# Mutating an antibody Fv against a mycobacterial DUF732 protein

The target is a DUF732 domain-containing protein from Mycobacterium, possibly a single domain of it: MSTAGVLSAPLAEADQADDAFIATLEQHGLIVTDTSAFIAMGRAACGRLDKGQTPVAAALSVARDSDLSPHEAGYFIASSINSYCPQHKNLLPRH

The starting binder is an antibody Fv: VH: QVQLQQWGAGLLKPSETLSLTCGVYGESVSGNFWSWVRQPPGKRLEWIGEIHPIVGTLYHPSLKSRVTISLDMSKNQFSLNLTSVTAADTAVYFCARIDIRLRDALDPWGQGTLVTVSS VL: DIQMTQSPSFVSASVGDRVTITCRASQGVRTFLAWYQQKPGKAPKLVIYAASNLQSGVPSRFSGSGSGTEFTLTISSLQPEDFATYYCQHSYDGYSFGQGTKLEIK

Structure prediction before any mutation:
Amino acid sequence: MSTAGVLSAPLAEADQADDAFIATLEQHGLIVTDTSAFIAMGRAACGRLDKGQTPVAAALSVARDSDLSPHEAGYFIASSINSYCPQHKNLLPRH
Amino acid sequence: QVQLQQWGAGLLKPSETLSLTCGVYGESVSGNFWSWVRQPPGKRLEWIGEIHPIVGTLYHPSLKSRVTISLDMSKNQFSLNLTSVTAADTAVYFCARIDIRLRDALDPWGQGTLVTVSS
Amino acid sequence: DIQMTQSPSFVSASVGDRVTITCRASQGVRTFLAWYQQKPGKAPKLVIYAASNLQSGVPSRFSGSGSGTEFTLTISSLQPEDFATYYCQHSYDGYSFGQGTKLEIK
């Protein structure tokens, strides 16, 4: 009973996090042409930050390797942090 | 549809702080990046800086030490402070939306505020 | 810092003429290039974004082209309301504007 509930919860959370990530991007005006590619890019961005890459450097890499503008790439990295690696929120500048 | 309206004092003495506010109507400030641009009399437009509620701020290097751009989410406004003004800061100041759907072009713009720093 | 240079600085032309304005960037900006129209005492108005896309509400006689370091704005048949100063601007690494091209009636 409880073991089955635990196994179901991790899969549901991953789908919900991915859906929320994509919804946030689209609500902000990004055109998401390939949702699985964008999700993979967002999760990979967290890996780059874990290895010590700065958010600016990660955004530049995304802008070079995609059709995203520099501002879209900056927002993409910030959204990736919020969705997938909130432990990195202190790397974002305060306003 | 989306409109920017700006206000603030237009006549300053040297060493004072320039303070302008831009009200955003028809859209939440959380929806885009917001910028300030200035135009000295008879000269080209000069980008000052920008702010986004999540991404943060970016300033032109030549102004970075004197400029602050801030958001007020409750009033749906953003502002510009430029400290220690001199005659060289005399310009028309514009707020503008950076629109990522327009590939980071500036649209719309506020109506402009002439700020004159007396000599 | 990417510098933007426009040519010519002035155009004197008649209604109905074809006018072409050039903008050069000191470094590649891909297609992150916009054109603005500014009339005296007014804020700039977006004409072209992403080098070649016509902004909503702008007449189809305006067109833009280019990528990388060289860009053009063309008005295919000049109208009286087109007399203004035109600026190019990149958004690739910060923002900078060209010095402007003033379009005057002949």
């Amino acid at each position: 009973m409880s073991t089955a509930g635990v196994l179901s919860a991790p899969l549901a959370e991953a789908d919900q996090a991915d859906d929320a990530f994509i919804a946030t991007l689209e609500q902000h005006g990004l055109i998401v042409t390939d949702t699985s590619a964008f999700i993979a890019m967002g999760r990979a961005a967290c890996g780059r930050l874990d290895k010590g890459q700065t958010p600016v450097a990660a955004a530049l890499s995304v802008a070079r390797d995609s059709d995203l503008s520099p501002h879209e790439a900056g927002y993409f990295i910030a959204s990736s942090i919020n969705s997938y690696c909130p432990q990195h929120k202190n790397l974002l500048p305060r306003h | 549809q989306v409109q920017l309206q700006q206000w603030g004092a237009g006549l300053l003495k040297p060493s004072e702080t320039l303070s302008l506010t831009c009200g955003v109507y028809g859209e939440s400030v959380s929806g885009n990046f917001w910028s300030w641009v200035r135009q000295p009399p008879g000269k080209r437009l000069e980008w000052i800086g920008e702010i986004h509620p999540i991404v943060g701020t970016l300033y032109h290097p030549s102004l970075k030490s004197r400029v602050t751009i801030s958001l007020d989410m409750s009033k749906n406004q953003f502002s510009l402070n430029l400290t220690s003004v001199t005659a060289a800061d005399t310009a028309v100041y514009f707020c503008a939306r950076i629109d990522i759907r327009l590939r980071d072009a500036l649209d719309p713009w506020g109506q402009g505020t002439l700020v004159t720093v007396s000599s | 810092d990417i510098q933007m240079t426009q040519s010519p600085s002035f155009v004197s032309a008649s209604v109905g003429d074809r006018v072409t304005i050039t903008c050069r960037a000191s470094q590649g900006v891909r297609t992150f290039l916009a054109w603005y129209q500014q009339k005296p005492g007014k804020a700039p108005k977006l004409v072209i974004y992403a080098a070649s896309n016509l902004q909503s509400g702008v007449p189809s006689r305006f067109s833009g082209s280019g990528s990388g370091t060289e860009f053009t704005l063309t008005i295919s048949s000049l109208q009286p309301e087109d007399f203004a100063t035109y600026y190019c601007q990149h958004s690739y690494d910060g923002y900078s504007f060209g010095q402007g091209t003033k379009l005057e009636i002949k």

The site combines helical residues, including H28, A63, R64, P70, H71, E72 and Y75, with loop residues such as S66 to S69, P93 and H95. Target residues carry no prefix, binder residues are marked H: (heavy) or L: (light), and numbering is sequential along each chain.

Nothing here is measured: every structure and outcome is a computed prediction. Each design mutates the best one so far, the incumbent, and is compared with it.

## Design 1: H:H52I, H:I54N and H:I98N

This variant is predicted to associate far less readily than the starting Fv, which remains the incumbent. Originally, H:H52 rests against Y75 and H:I98 against H71, while H:I54 only grazes the target. The variant has no reliable pose, so we cannot tell what replaces those contacts or which mutation matters most.

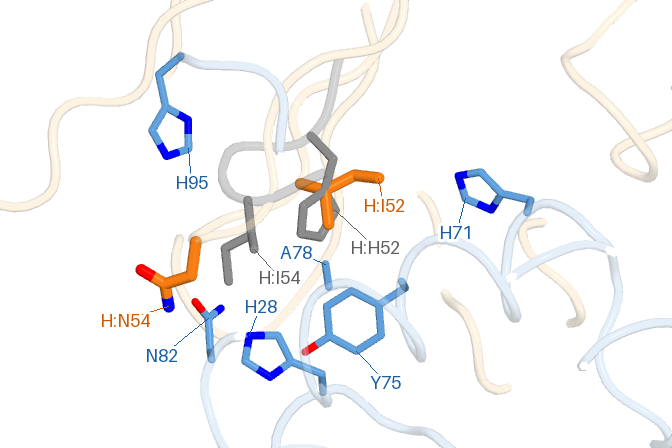
H:I54N and H:H52I near H71, Y75 and A78, with old side chains gray, new ones orange and target residues blue. Each close-up shows one of several predicted models, with close polar atoms joined by dashes; a bond that most other predictions lack is treated as absent in the text.

## Design 2: H:I54T, H:V55L and H:R103Y

In this binder, these mutations are expected to reduce binding sharply, and they are dropped. H:V55 packs against Y75, and H:R103 forms salt bridges with D67 and E72 and a hydrogen bond to the D67 backbone. Tyrosine cannot supply that positive charge, a plausible cost, but again the model settles on no dependable pose.

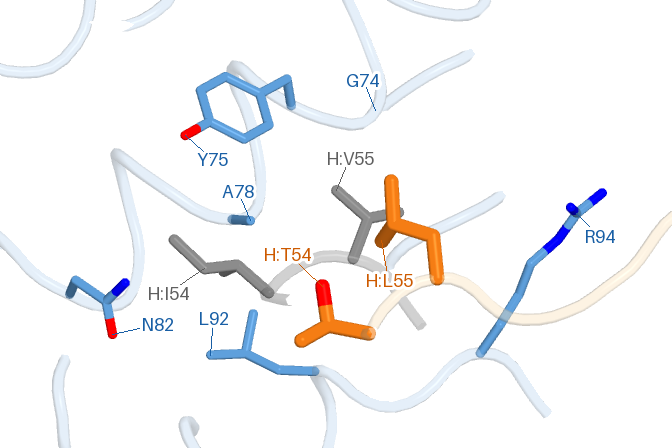
H:V55L and H:I54T near G74, Y75 and A78.

## Design 3: H:N32T, H:H52I and L:R30S

In silico, this trio should greatly lower affinity, so the incumbent stands. H:N32 has no stable contact to lose, but the other mutations remove the histidine against Y75 and the arginine bonded to the A63 backbone. The new pose is uncertain. H:H52I also appears in design 1, making it a suspect.

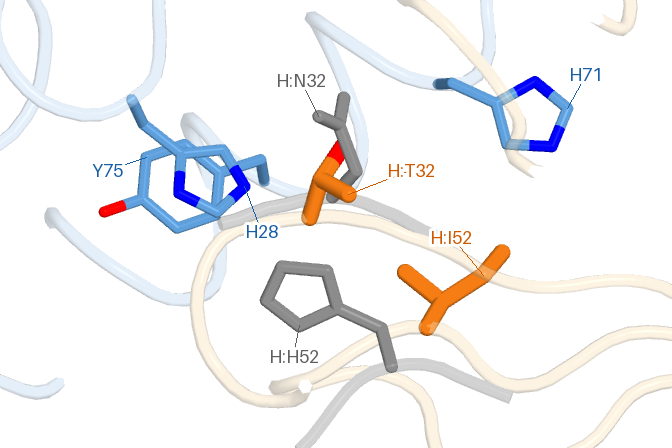
H:H52I and H:N32T near H28, H71 and Y75, with the variant laid onto the earlier pose.

## Design 4: H:G31S, H:I54L and H:R103N

Scoring this combination predicts poorer binding, and it is not kept. The H:S31 backbone gains a hydrogen bond to H28, and H:L54 packs against Y75 and A78, where isoleucine only brushed past. However, the short, neutral H:N103 holds no steady contact. Losing the arginine's bonds to D67 and E72 probably outweighs the gains.

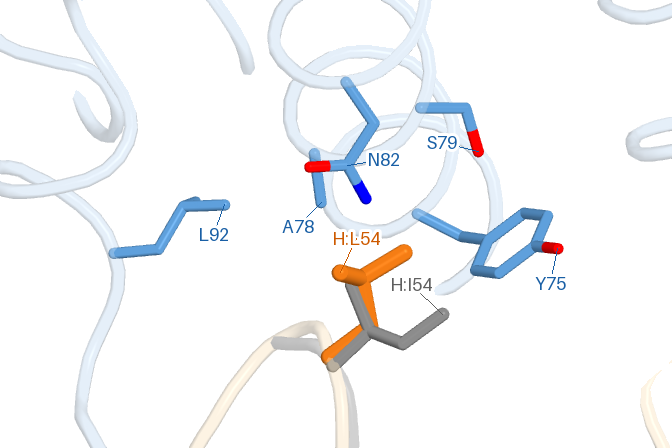
H:I54L near Y75, A78 and N82.

## Design 5: H:N32S

The H:N32S variant is predicted to associate more readily and becomes the incumbent. Asparagine has no lasting target contact, serine only skims H28, and the hydrogen bond from the H:P53 backbone to H95 disappears. The gain belongs to this single mutation, but the contacts do not explain it.

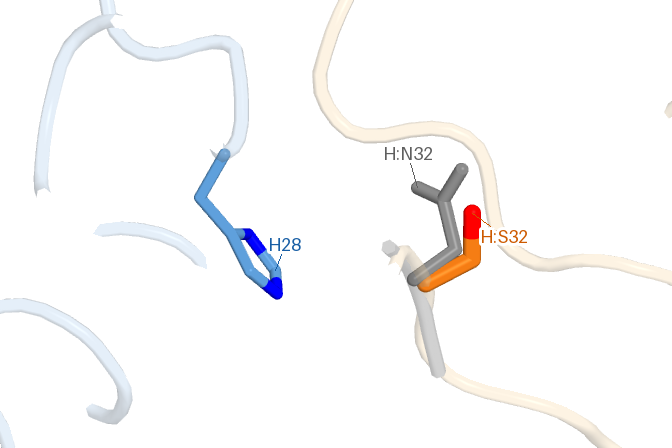
H:N32S near H28.

## Design 6: H:S32G and L:F32Y

Here the pair is expected to reduce binding, so design 5 stays. H:G32 grazes H28 much as serine does. L:F32 packs against S69 and P70, whereas tyrosine keeps only the S69 packing and adds hydrogen bonds to the D67 and S69 backbones.

Elsewhere, bonds form to H95 and Q27, but H:R103 loses its E72 salt bridge, and H:D104 and L:R30 lose their bonds to the H71 and A63 backbones. The new hydroxyl may gain its partners at its neighbours' expense.

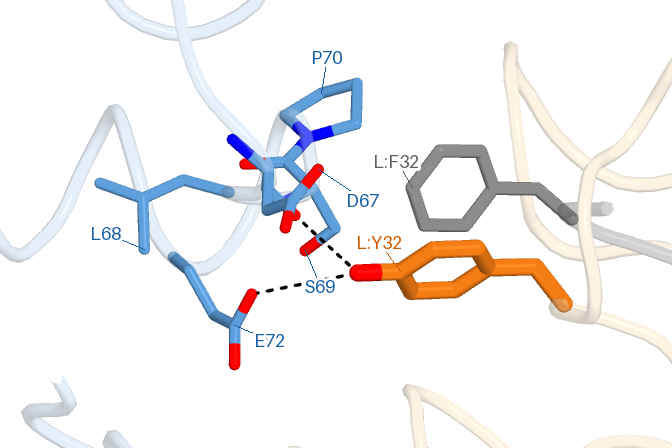
L:F32Y near D67, S69 and P70.

## Design 7: H:G31R, H:P53G and H:R103D

In silico, these mutations should lower affinity substantially, and none is retained. H:R31 bonds to the Q27 backbone and the H:G53 backbone to H95, but H:D103 gives up the arginine's hold on D67 and E72, and L:R30 loses A63. Placing a negative charge beside acidic target residues is the likeliest problem.

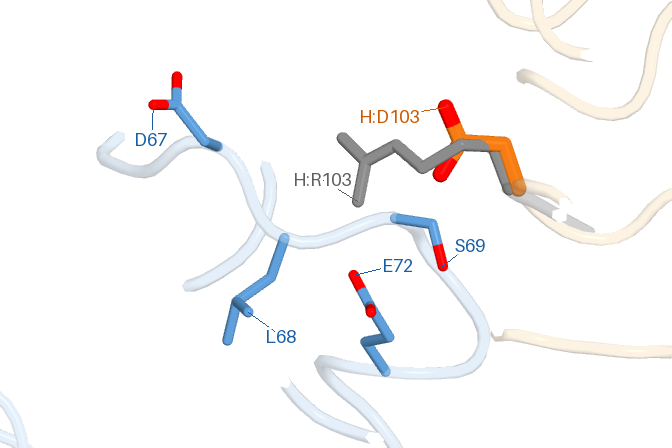
H:R103D near D67 and E72.

## Design 8: H:G31R, L:R30K and L:F32L

Scoring this set predicts roughly unchanged binding, leaving design 5 in place. The H:R31 backbone bonds to H28. Lysine gives up the hydrogen bonds of L:R30 to the A63 and S66 backbones, leucine only brushes S69 and P70, and H:D104 loses its bond to the H71 backbone. Either these contacts matter little or the changes offset one another.

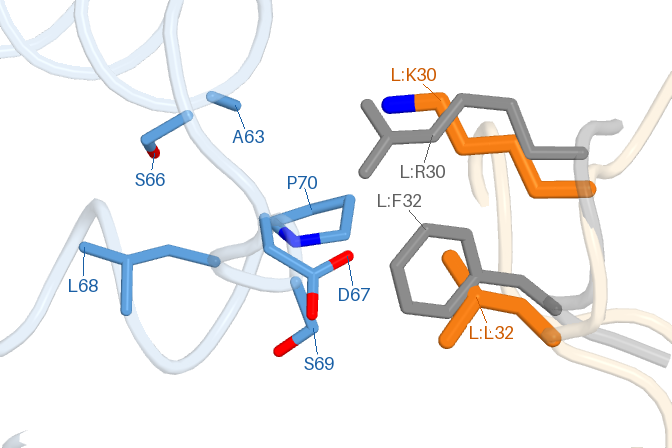
L:R30K and L:F32L near A63, S66, S69 and P70.

## Design 9: H:P53S, H:I54E and L:F32L

This variant is predicted to associate more readily than design 5, and all three mutations carry forward. H:S53 and H:E54 touch the region around P93 only lightly, like their predecessors, and L:L32 has less contact with S69 and P70 than phenylalanine.

The new bonds lie elsewhere: H:R101 reaches the Q27 backbone, and L:R30 exchanges the A63 backbone for those of D67 and L68. The benefit may be indirect, and no single mutation can claim it.

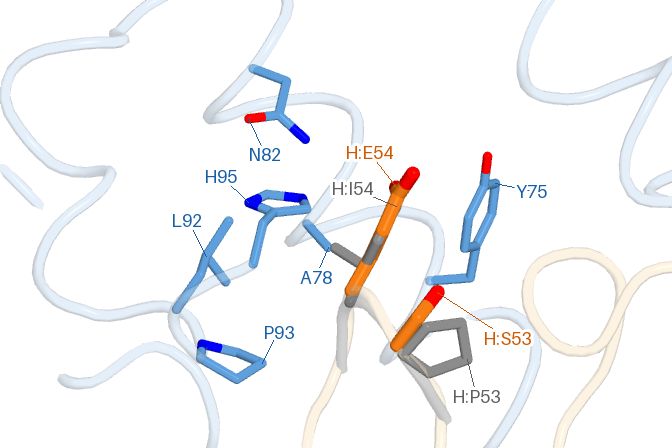
H:I54E and H:P53S near Y75, A78, P93 and H95.

## Design 10: H:E50T, H:G56A and H:D104F

In this binder, the combination is expected to reduce binding severely, so design 9 stays. In the incumbent, H:E50 and H:D104 both hydrogen-bond to H71 and pack against it, and H:D104 also bonds to S69.

The variant adopts a different pose, with H:T50 against V56, H:A56 against P93 and H:F104 against L60, A63 and R64. The acidic residues around H71 probably help fix the original orientation, and the new packing does not appear to compensate.

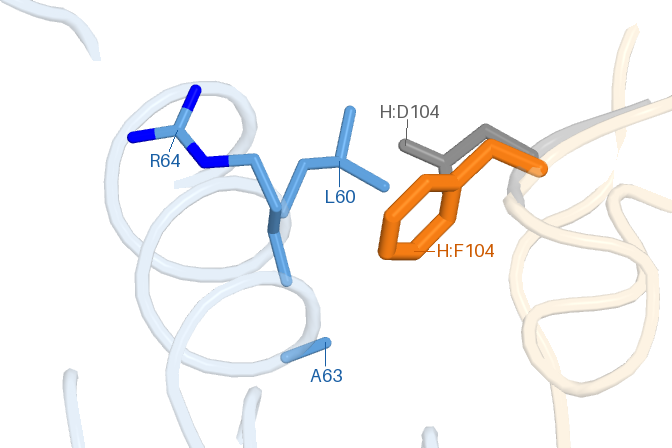
H:D104F near L60, A63 and R64, with the old binder laid onto the new pose.

## Design 11: H:G31S, L:R30K and L:Y95V

In silico, this trio should raise affinity, and it becomes the incumbent. L:K30 leaves the arginine's partners, D67 and L68, to bond with the backbones of A63, R64 and S66 and pack against R64. Its ammonium group suits the carbonyls exposed at a helix end.

H:S31 loses glycine's bond to H28, and L:V95 only grazes H71, where tyrosine packed. Meanwhile H:I100 gains packing on H71, H:E54 on Y75 and L:Y92 on P70, though H:F33 leaves Y75 and H:R101 leaves Q27 and G29. Lysine makes no such bonds in design 8, so any benefit from it seems to depend on its surroundings.

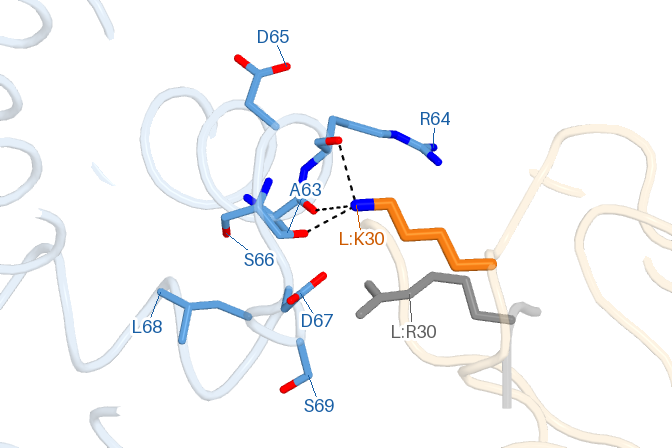
L:R30K near A63, R64 and S66.

## Design 12: H:G56T, L:S91Y and L:D93L

Scoring these mutations predicts poorer binding, and design 11 stays. The larger H:T56 and L:Y91 still make only glancing contacts, and L:L93 loses the aspartate's packing against L60. Y75 gains contacts with H:S31, H:F33 and H:H52 but loses H:E54, and L:Y92 leaves P70. The added bulk seems to find no snug fit.

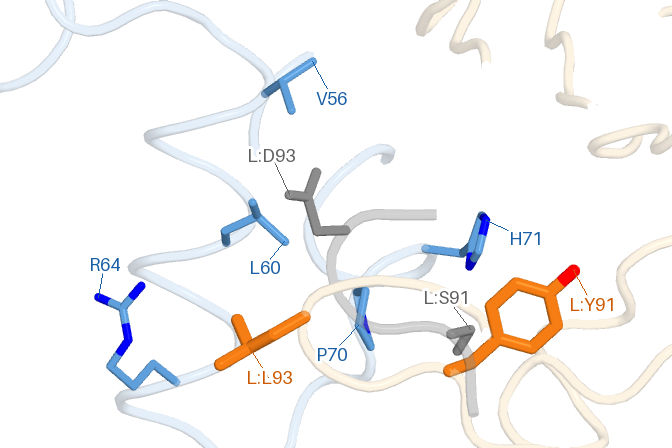
L:D93L and L:S91Y near L60, R64 and P70.

## Design 13: H:S53F and H:I98P

This variant is predicted to associate more readily than design 11 and replaces it. Where serine only brushed P93, H:F53 packs against H95 and bonds to it through its backbone. H:P98 preserves isoleucine's packing on H71 and may stiffen CDR-H3.

H:E54 moves from Y75 to hydrogen-bond with H28, while Y75 gains packing from H:F33 and a hydrogen bond from H:H52. Light-chain packing on P70 and L60 is lost. The firmer heavy-chain grip plausibly explains the gain, though neither mutation is tested alone.

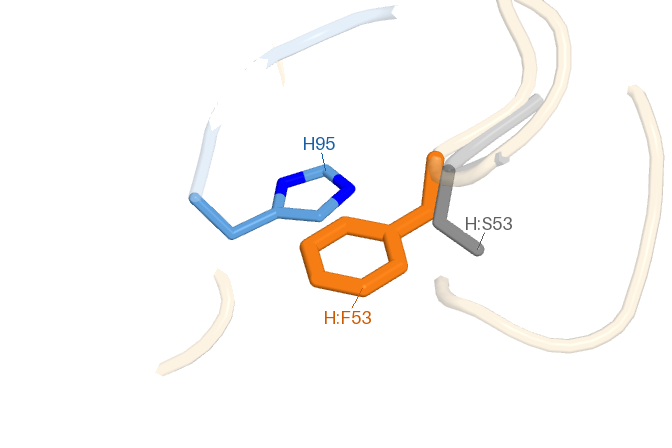
H:S53F near H95.

## Design 14: H:D104E

In this binder, H:D104E is expected to reduce binding, and it is not adopted. Glutamate keeps hydrogen bonds to S69 and the H71 backbone and adds packing against S69 and P70, but loses the bond to the H71 side chain. H:I100 also leaves G29, and L:L32 leaves S69. With charge unchanged, the extra methylene probably spoils a close geometric fit.

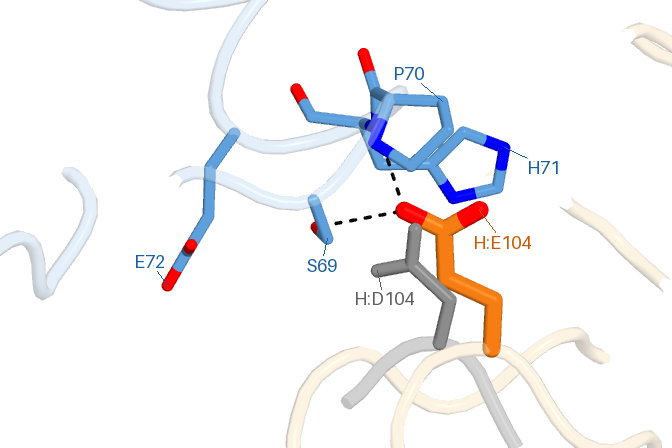
H:D104E near S69, P70 and H71.

## Design 15: H:H52L

In silico, H:H52L should greatly lower affinity, so the incumbent stands. Histidine packs against Y75 and hydrogen-bonds to it, whereas leucine packs against H71 instead. H:F53 shifts from H95 to Y75 and A78, and H:E54 loses H28. Together with the isoleucine variants in designs 1 and 3, this suggests that an aliphatic side chain cannot replace the polar ring that positions CDR-H2.

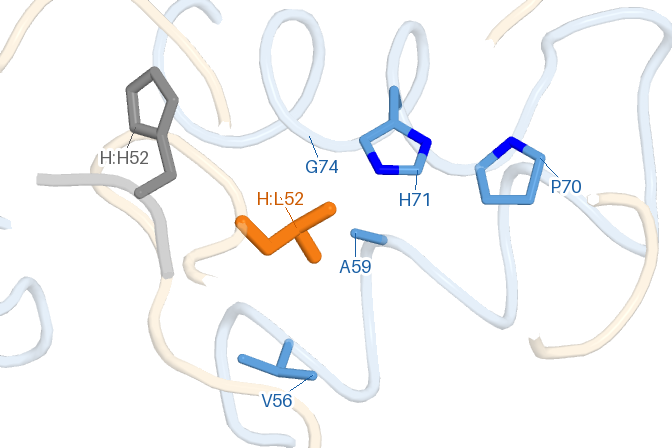
H:H52L near P70, H71 and G74, with the old binder laid onto the new pose.

## Design 16: H:F53P and H:E54I

Scoring this return to the starting residues predicts much poorer binding, and it is rejected. Proline keeps both the packing and the backbone bond to H95. Isoleucine cannot reproduce glutamate's hydrogen bond to H28, and H:L58 loses its packing against V56. The contacts point toward H:54, but proline could also constrain the loop unfavorably.

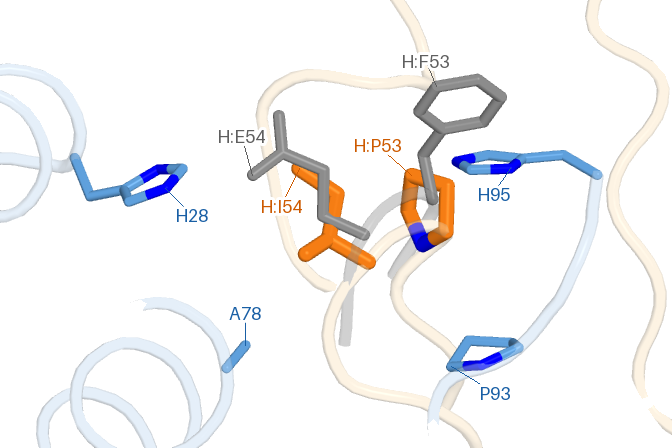
H:E54I and H:F53P near H28, P93 and H95.

## The resulting binder

Design 13 is the best overall, with a confidently modelled interface and far better predicted binding than the start. It carries H:G31S, H:N32S, H:P53F, H:I54E, H:I98P, L:R30K, L:F32L and L:Y95V.

Its sequence is: VH: QVQLQQWGAGLLKPSETLSLTCGVYGESVSSSFWSWVRQPPGKRLEWIGEIHFEVGTLYHPSLKSRVTISLDMSKNQFSLNLTSVTAADTAVYFCARPDIRLRDALDPWGQGTLVTVSS VL: DIQMTQSPSFVSASVGDRVTITCRASQGVKTLLAWYQQKPGKAPKLVIYAASNLQSGVPSRFSGSGSGTEFTLTISSLQPEDFATYYCQHSYDGVSFGQGTKLEIK

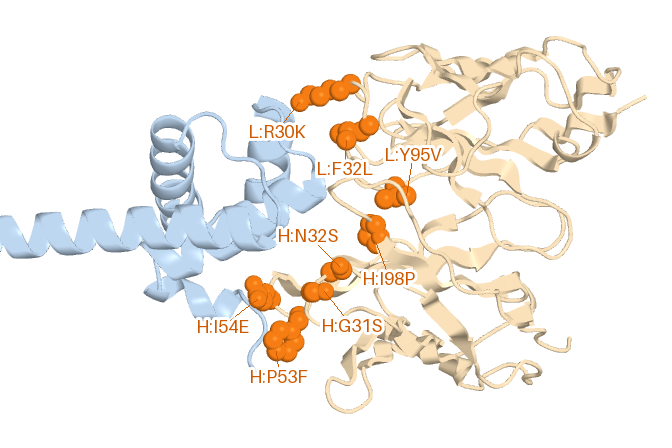
The whole final complex, with the target pale blue, the binder pale orange and side chains that differ from the start as orange spheres.

## What this target wants from a binder

The predictions favor an interface centered on H71 and Y75. H71 takes hydrogen bonds from acidic H:E50 and H:D104, with packing from H:F33, H:P98 and H:I100. Y75 prefers the polar ring of H:H52, supported by hydrophobic H:F33, H:V55 and H:I100. Single mutations give the clearest evidence, favoring histidine at H:52, the short aspartate at H:104 and serine over asparagine at H:32.

Around this core, the models favor arginine at H:103 facing D67 and E72, lysine at L:30 facing the backbone of A63, R64 and S66, phenylalanine at H:53 against H95, and glutamate at H:54 near H28. These preferences are less certain because they come from combined mutations.

The predictions argue against aliphatic residues at H:52, a longer acid at H:104, stripping the acids around H71 and losing the positive charge at H:103. Added bulk at the rim shows no consistent benefit, and a new contact is a poor guide when established ones disappear with it.